Researcher: The target is a TNase-like domain-containing protein from a Gammaproteobacteria bacterium.

Target sequence: MISKNIKYCLIIFICLINVHCYAENITLEILSAKVIKVVDGDTVYLKHKEYGKLKIRLADIDAPEKDQPHGIDATNTLKKLIDKKPVKLKKITVDRYNRIVGIIYANDVEINYYLVRNGYAWCYDKYNKRVKIKYAENMARLEKIGLWSNQSESPIAPWVWRKNKGKKNE

Starting minibinder sequence: QELTEEEEEEEEKYAREILRLLKELMELAKKQGKTEMYKNIEEIYKELSSGNLDGDLEAMKEFIKDLKKMIKKYKEQQ

Co-folded model of the target and the binder:
Amino acid sequence: MISKNIKYCLIIFICLINVHCYAENITLEILSAKVIKVVDGDTVYLKHKEYGKLKIRLADIDAPEKDQPHGIDATNTLKKLIDKKPVKLKKITVDRYNRIVGIIYANDVEINYYLVRNGYAWCYDKYNKRVKIKYAENMARLEKIGLWSNQSESPIAPWVWRKNKGKKNE
Amino acid sequence: QELTEEEEEEEEKYAREILRLLKELMELAKKQGKTEMYKNIEEIYKELSSGNLDGDLEAMKEFIKDLKKMIKKYKEQQ
């Protein structure tokens, strides 16, 4: 004998499964959203009408840390480009910190590429599969702009900066 | 098959052009006494000549366009 309470539990369970399946099956590669906060030169928050608040890590690039030379310039440049503005996000993957690793477009301009091409970020060779990002870095180095403007010294890469900071804290 | 061979031939052509343009920039920097610029270009040349360039023909074309623009700028300064 099946009670009404068991029947309602099964209906609710089926409805929750369907909602969960739709959320997991939402695999839109390109999302339209609004930038609500720029955290630093390669990290932003977006607001999506359906998915809510999304934390984004810009794919293929690594910006200087805020406490690193040029770090504030990278952050402020990204703010000027996209803060509080509509953007399109191409999702690549989700990292271990639950950030969406992706490519951001504003007015049909790829922001990831723009930052590297203008000397606000490095090509992140360890994970980068796109040669255009490497060429963008090469042109910024050749033109001696942004990060590359100091003729006397090569800038310290953010992954080296983070490693040295970790050693000091040990 | 013919498309694959044509695509590989085109990539090789663009790769050679990229390296040729970098060498031309190195010679211009040398003539102008720009020692630090020469070393920067040489470093990039070595990075690209020691690795395999990926088959992104549009990225190669854009890079070539940028390199040619830079060469033109250097020649106008002589």
């Amino acid at each position: 004998m099946i009670s009404k309470n068991i029947k309602y539990c099964l209906i609710i369970f089926i409805c929750l499964i369907n909602v969960h399946c739709y959320a997991e099956n939402i695999t839109l590669e390109i999302l339209s959203a609004k930038v609500i906060k720029v955290v630093d030169g390669d990290t932003v928050y977006l607001k999506h009408k359906e998915y809510g608040k999304l934390k984004i890590r810009l794919a293929d690039i690594d910006a200087p840390e805020k406490d690193q030379p040029h770090g504030i310039d990278a952050t402020n440049t990204l703010k000027k480009l996209i803060d509080k503005k509509p953007v399109k996000l191409k999702k690549i993957t989700v990292d271990r910190y639950n950030r969406i690793v992706g490519i951001i477009y504003a007015n049909d301009v790829e922001i990831n590429y723009y930052l590297v091409r203008n000397g606000y970020a490095w090509c992140y060779d360890k994970y980068n599969k796109r040669v255009k990002i490497k060429y963008a870095e090469n042109m910024a180095r050749l033109e001696k702009i942004g990060l590359w403007s100091n003729q006397s010294e090569s800038p310290i890469a953010p992954w080296v900066w983070r490693k040295n900071k970790g050693k000091k804290n040990e | 098959q013919e498309l694959t061979e044509e695509e590989e031939e085109e990539e090789e052509k663009y790769a050679r052009e990229i390296l040729r343009l970098l060498k031309e920039l190195m010679e211009l920097a040398k003539k102008q006494g720009k020692t630090e610029m020469y070393k920067n270009i040489e470093e990039i040349y070595k990075e690209l000549s020691s690795g395999n360039l990926d088959g992104d023909l549009e990225a190669m074309k854009e890079f070539i366009k940028d390199l040619k623009k830079m060469i033109k700028k250097y020649k106008e300064q002589q």

Modeller: Every structure and binding outcome discussed here is a computed prediction, not a measurement.

Researcher: What does Ala59Ile, in the binder's third helix, do?

Modeller: Predicted affinity falls sharply. Ala59 rests its methyl group against the target's Lys132 and Tyr135, and with isoleucine there the binder has no reliable placement. The branched side chain probably needs more room than this spot offers.

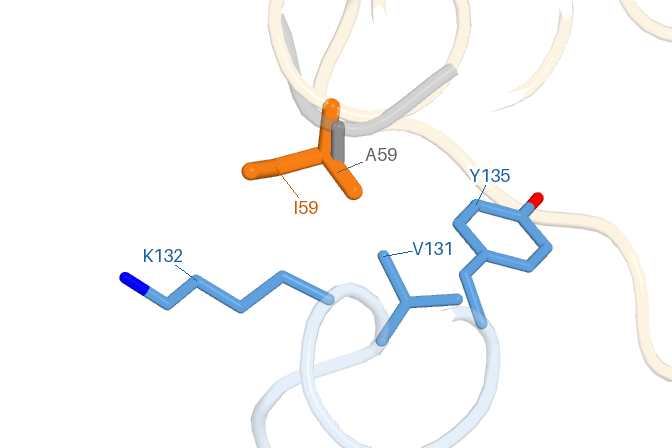
Ala59Ile is laid onto the parent's pose, with the old side chain gray, the new one orange, and target Val131, Lys132 and Tyr135 blue. Only one of the repeated predictions is pictured each time, with dashes for its possible hydrogen bonds; the discussion ignores those that don't recur across predictions.

Researcher: And Ala59Tyr, with a flat ring at the same position?

Modeller: It is expected to hurt badly. Alanine's close fit against target Lys132 and Tyr135 gives way to an uncertain binding arrangement. Aromatic rings can stack, but only where there is space, which seems lacking here.

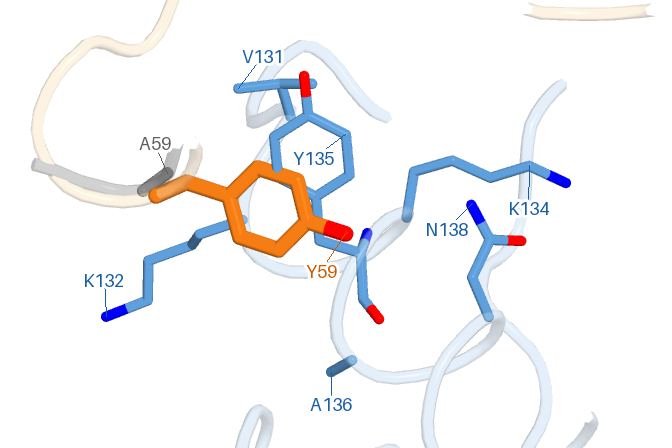
Ala59Tyr is overlaid on the parent's pose, near target residues including Lys132, Tyr135 and Asn138.

Researcher: What about Ala59Tyr together with Met70Tyr, farther along that helix?

Modeller: Predicted affinity again decreases steeply. In the parent sequence, Met70 lies against target Leu142, but this variant cannot be placed with confidence. Since Ala59Tyr alone does similar damage, the effect of Met70Tyr is unknown.

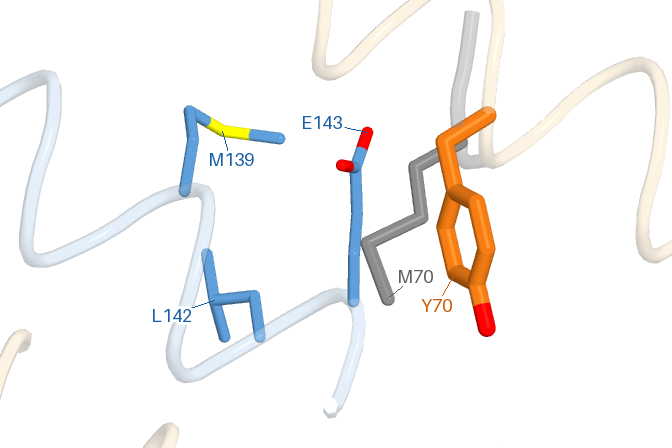
Met70Tyr is laid onto the parent's pose beside target Met139, Leu142 and Glu143.

Researcher: How does Asp54Met fare, in the loop between the binder's second and third helices?

Modeller: Predicted affinity is about the same. Aspartate only grazes target Val131, and methionine only grazes Val131 and Tyr135. The hydrophobic replacement apparently buries too little surface to matter, and it is not kept.

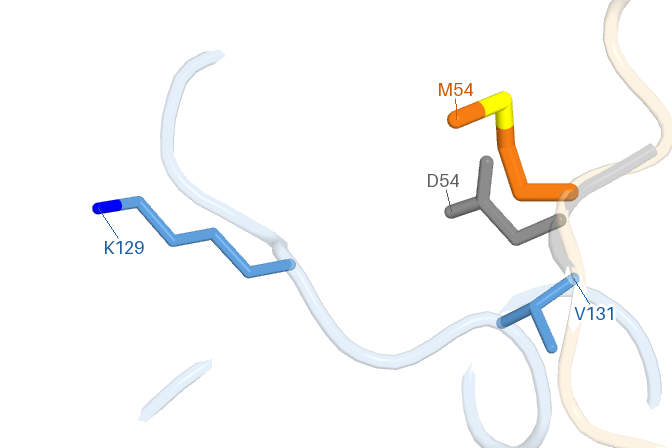
Asp54Met is shown with target Lys129 and Val131.

Researcher: Next is Leu48Lys in the second helix, with Phe63Trp in the third.

Modeller: The pair is predicted to impair binding severely. Binder Leu48 and Phe63 both press on target Tyr135, and Phe63 also meets Asn138 and Met139. The variant has no dependable pose. A charge in this nonpolar cluster could be costly, as could a larger ring, and the two effects cannot be separated.

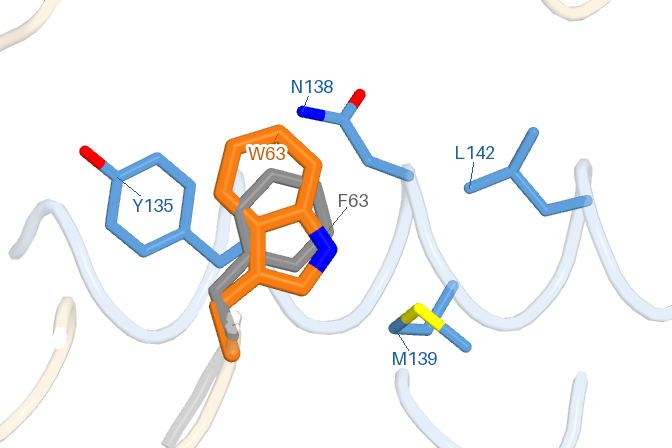
Phe63Trp appears with target Tyr135, Asn138, Met139 and Leu142.

Researcher: What happens with Glu47Asp and Leu48His, neighbours in the second helix?

Modeller: Predicted affinity falls. Glu47 forms salt bridges with target Lys134 and Arg141, whereas the shorter aspartate hardly reaches Lys134. His48 keeps leucine's contact with target Tyr135 but is more polar. Binder Ile44 and Leu67 also lose touch with target Arg141 and Met139 respectively, while binder Met70 gains target Glu143. Either mutation could be responsible.

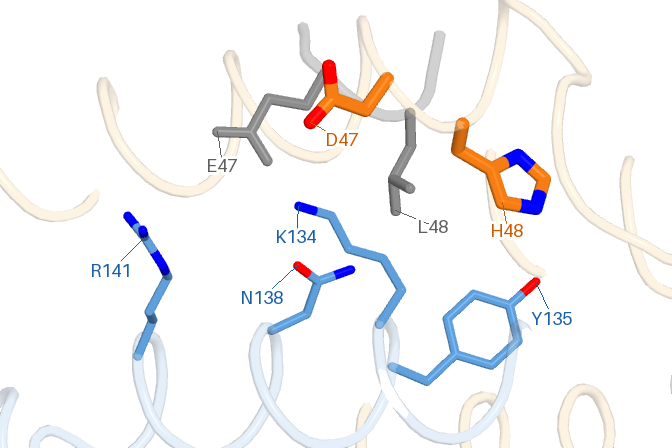
Glu47Asp and Leu48His are shown with target Lys134, Tyr135, Asn138 and Arg141.

Researcher: Back in the loop, what of Asp54Ile with Asp56Ser?

Modeller: There is a large decrease in predicted affinity. Asp56 sits against target Val131, which Asp54 just brushes. With both carboxylates gone, the complex is too uncertain for its contacts to explain why. Position 54 tolerates methionine, which casts some suspicion on Asp56Ser, but branched isoleucine might also strain the loop.

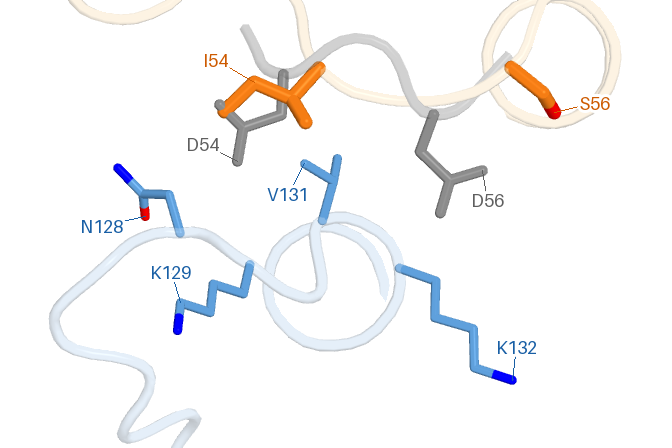
Asp54Ile and Asp56Ser are drawn with target Asn128, Lys129, Val131 and Lys132.

Researcher: And Glu36Arg with Asn40Trp, early in the second helix?

Modeller: Predicted affinity hardly moves. Both original residues skim target Lys144, and Glu36 also skims Gln151. Arg36 hydrogen-bonds to the target's Gln151 backbone and Ser154 and lies along Gln151 and Glu153, while Trp40 leans on target Arg141 and Trp148.

Elsewhere, binder Leu53 picks up target Lys129 and Val131, but binder Glu47 nears the like-charged target Glu137, and binder Ile44 and Leu67 again lose target Arg141 and Met139. Gains and losses may cancel, and neither mutation is retained.

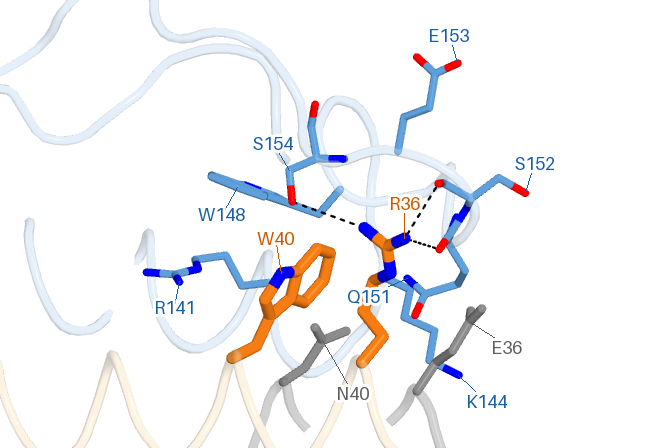
Glu36Arg and Asn40Trp appear among target residues including Arg141, Trp148, Gln151 and Ser154.

Researcher: What does Leu53Met in the loop do alongside Met60Tyr in the third helix?

Modeller: Together they are expected to hurt a great deal. Leu53 and Met60 both lie against target Tyr135. Tyr60 still does, but Met53 makes only glancing contact. Binder Met37 also leaves target Lys144, and binder Glu47 loses its salt bridge to target Arg141. The rigid ring may disturb how the helices settle, though neither mutation is isolated.

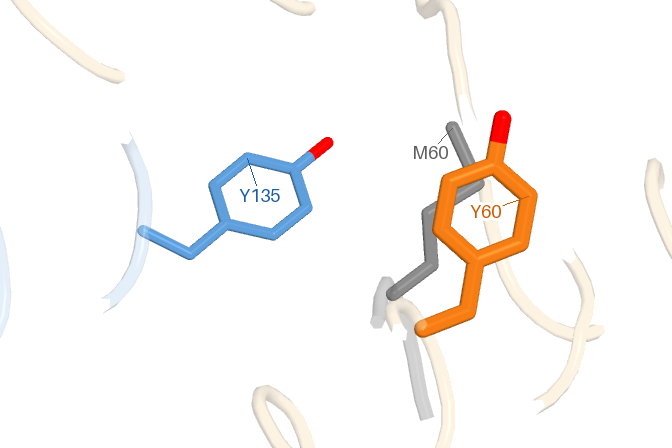
Met60Tyr is shown beside target Tyr135.

Researcher: What about Glu47Asn by itself?

Modeller: Predicted affinity is essentially unchanged, so Glu47 stays. Asparagine gives up the salt bridges to target Lys134 and Arg141 and finds no lasting partner. Binder Ile18 gains target Tyr135, and binder Leu53 gains target Lys129 and Val131, while the same Ile44 and Leu67 contacts lapse. The bridges seem dispensable, so their loss alone probably does not explain the Glu47Asp and Leu48His result.

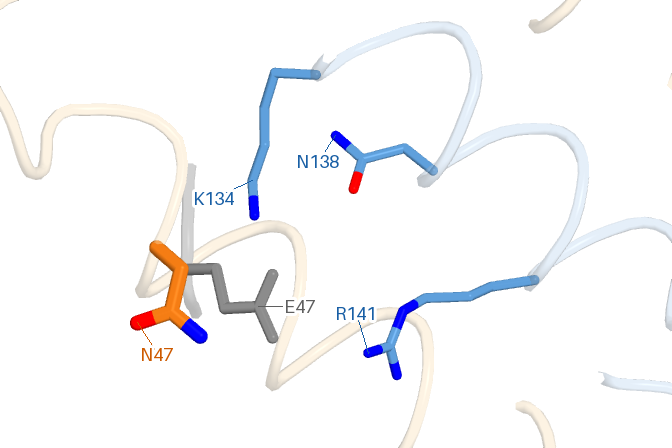
Glu47Asn is drawn with target Lys134, Asn138 and Arg141.

Researcher: How about Glu43Ala in the second helix, combined with Phe63Met?

Modeller: This variant is predicted to impair binding. Alanine cannot keep Glu43's salt bridge to target Arg141, and Met63 holds only target Tyr135, where phenylalanine also covers Asn138 and Met139. The binder shifts, bringing its Asp66 and Leu67 onto Tyr135, while its Met37 leaves target Lys144 and its Ile44 leaves target Arg141 and Leu142. The broad ring may help set the pose, but the missing glutamate could contribute too.

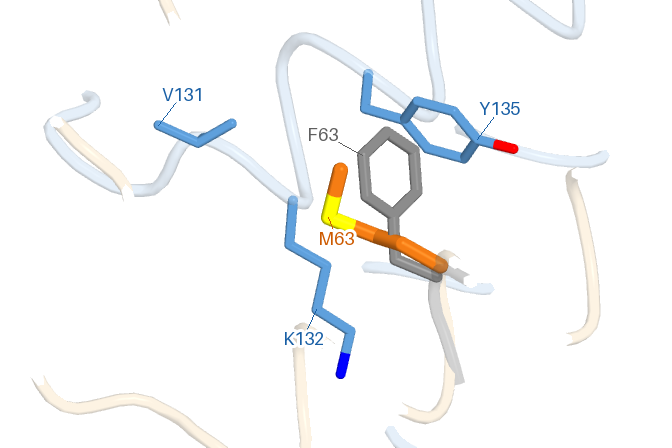
Phe63Met is shown with the old binder laid onto the new pose, near target Val131, Lys132 and Tyr135.

Researcher: Returning to position 59, what does Ala59Phe give?

Modeller: A steep fall in predicted affinity. As with isoleucine and tyrosine, no trustworthy pose emerges. Tyrosine's hydroxyl is therefore unlikely to be the issue, and bulk against target Lys132 and Tyr135 is the simplest shared explanation. The parent sequence is still the starting one.

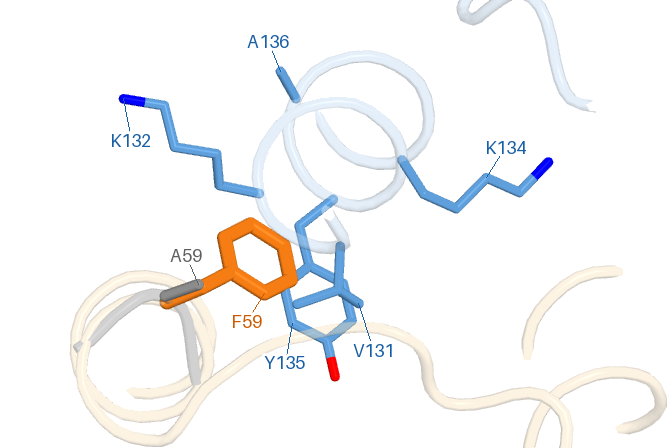
Ala59Phe is overlaid on the parent's pose, with target residues including Val131, Lys132 and Tyr135.

Researcher: And Asp66Phe, also in the third helix?

Modeller: Predicted affinity rises, and this variant becomes the parent sequence. Asp66 forms a salt bridge with target Arg117 and touches Met139. Phenylalanine gives up the bridge but spreads across target Met139, Leu142 and Glu143, while binder Leu67 comes off Met139. Covering this largely nonpolar patch is probably worth more than the charge pair.

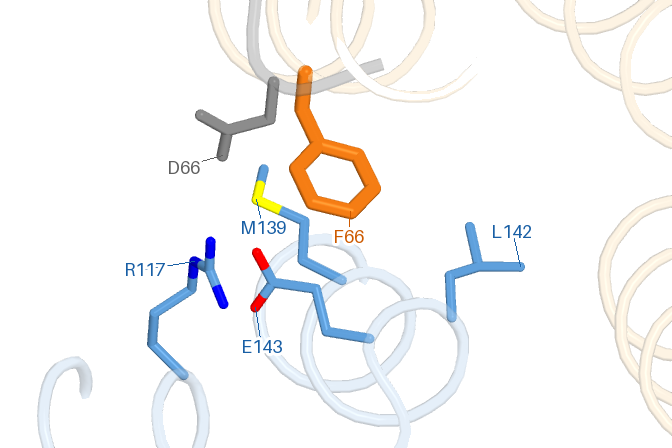
Asp66Phe appears with target Arg117, Met139, Leu142 and Glu143.

Researcher: On that background, what do Leu53Tyr and Met70Leu do?

Modeller: They are predicted to improve binding, and both join the parent sequence. In the Asp66Phe background, Leu53 merely brushes target Val131. Tyr53 fits against target Lys129, Val131 and Lys134 and hydrogen-bonds to Asp125, using both its ring and its polar tip.

Binder Asp54 also gains a backbone-to-backbone hydrogen bond with target Lys129, and binder Glu47 settles against target Lys134. Leu70 meets target Leu142 just as methionine does. The new contacts cluster around the loop, but this pair alone cannot assign the credit.

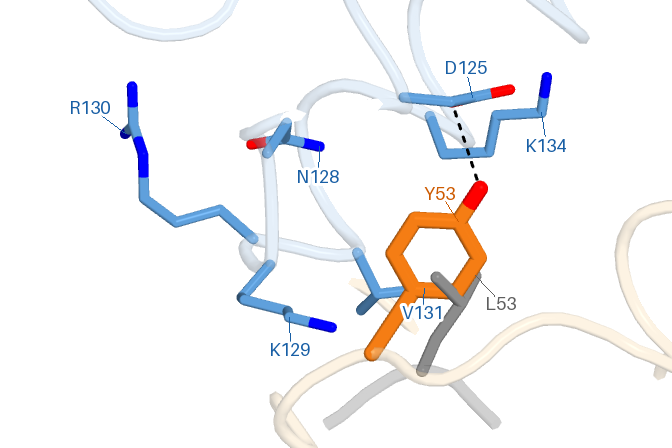
Leu53Tyr is shown among target residues including Asp125, Lys129, Val131 and Lys134.

Researcher: What is the effect of Met60Ile?

Modeller: Predicted affinity holds steady, and Met60 is kept. Either side chain rests on target Tyr135, and binder Phe63 adds a contact with target Leu142. The position seems to accept another aliphatic residue of similar size.

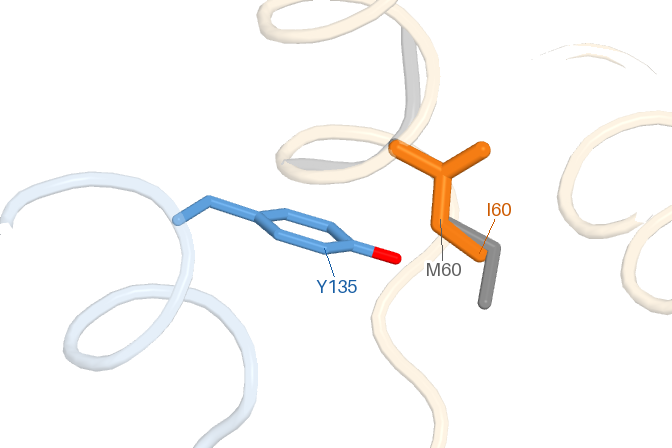
Met60Ile is drawn next to target Tyr135.

Researcher: What if Tyr53Leu restores the original loop residue, leaving Leu70 in place?

Modeller: Predicted affinity decreases, so Tyr53 stays. Leucine turns to target Tyr135, giving up the hydrogen bond to Asp125 and the packing against Lys129, Val131 and Lys134. Binder Asp54's backbone bond and Glu47's packing go too, and new contacts from binder Asp56 to target Val131 and binder Phe63 to target Leu142 apparently do not compensate. This reversal isolates the tyrosine as a contributor to the earlier gain.

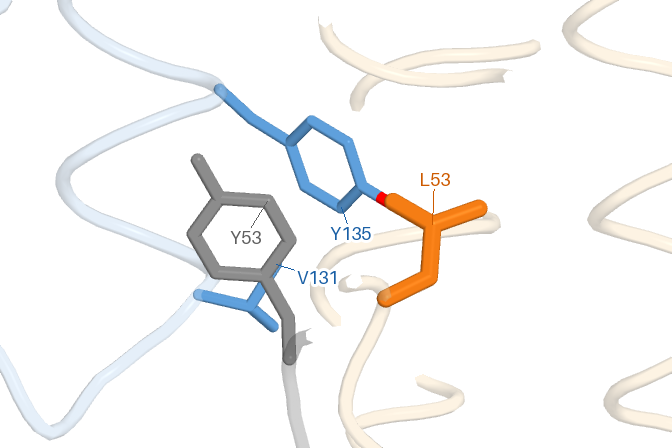
Tyr53Leu is shown with the old binder laid onto the new pose, beside target Val131 and Tyr135.

Researcher: And Leu48Gln with Tyr53Gln?

Modeller: That combination is expected to hurt. Gln48 scarcely reaches target Tyr135, where leucine sits firmly, and Gln53 keeps none of tyrosine's contacts. Binder Asp54's bond to target Lys129 and binder Glu47's packing against target Lys134 vanish again. Flexible, polar glutamine seems a poor substitute for these packing surfaces, though each mutation's share is unknown.

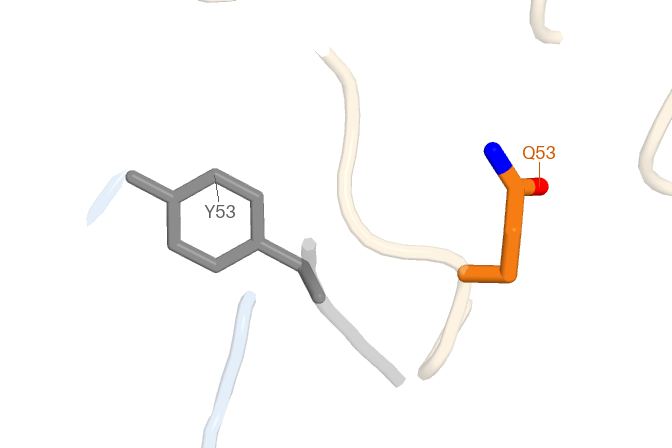
Tyr53Gln is shown with the old binder laid onto the new pose and no target residue near enough to draw.

Researcher: Which design comes out best overall?

Modeller: The one carrying Leu53Tyr, Asp66Phe and Met70Leu. Its predicted affinity is far above that of the start, and its interface is modelled with confidence.

Final sequence: QELTEEEEEEEEKYAREILRLLKELMELAKKQGKTEMYKNIEEIYKELSSGNYDGDLEAMKEFIKFLKKLIKKYKEQQ

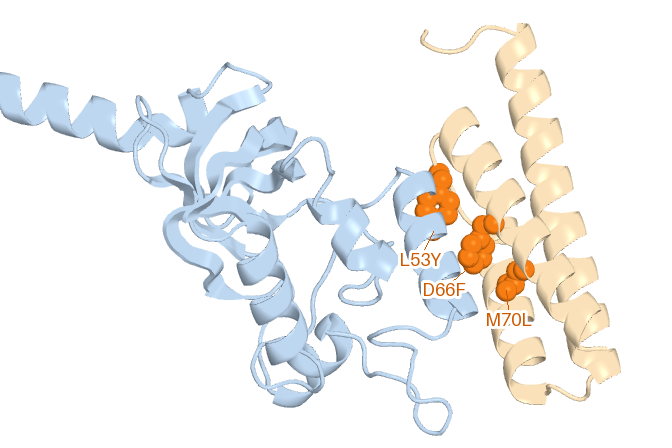
The whole final complex has the target pale blue, the binder pale orange, and the side chains of Leu53Tyr, Asp66Phe and Met70Leu as orange spheres.

Researcher: So what does this target want from a binder?

Modeller: The predictions favor nonpolar cover along the target helix bearing Tyr135, Met139 and Leu142. Binder Ile18, Leu48, Ala59, Met60 and Phe63 surround Tyr135, while binder Ile44, Phe66 and Leu70 gather around Leu142. Aromatic residues are favored at either end of this surface: phenylalanine at 66 over the hydrophobic patch, and tyrosine at 53, where it can both pack and hydrogen-bond to target Asp125. Position 59 does best small, and position 60 takes methionine or isoleucine.

Binder Glu43 and Glu47 supply salt bridges, although those of Glu47 appear dispensable in the starting background, and extra contacts from positions 36 and 40 bring no net predicted gain. The clearest thing to avoid is bulk at 59. The predictions also lean against polar residues at 48, tyrosine at 60, replacing Phe63, and removing Asp54 and Asp56 together, though those cautions rest on paired mutations.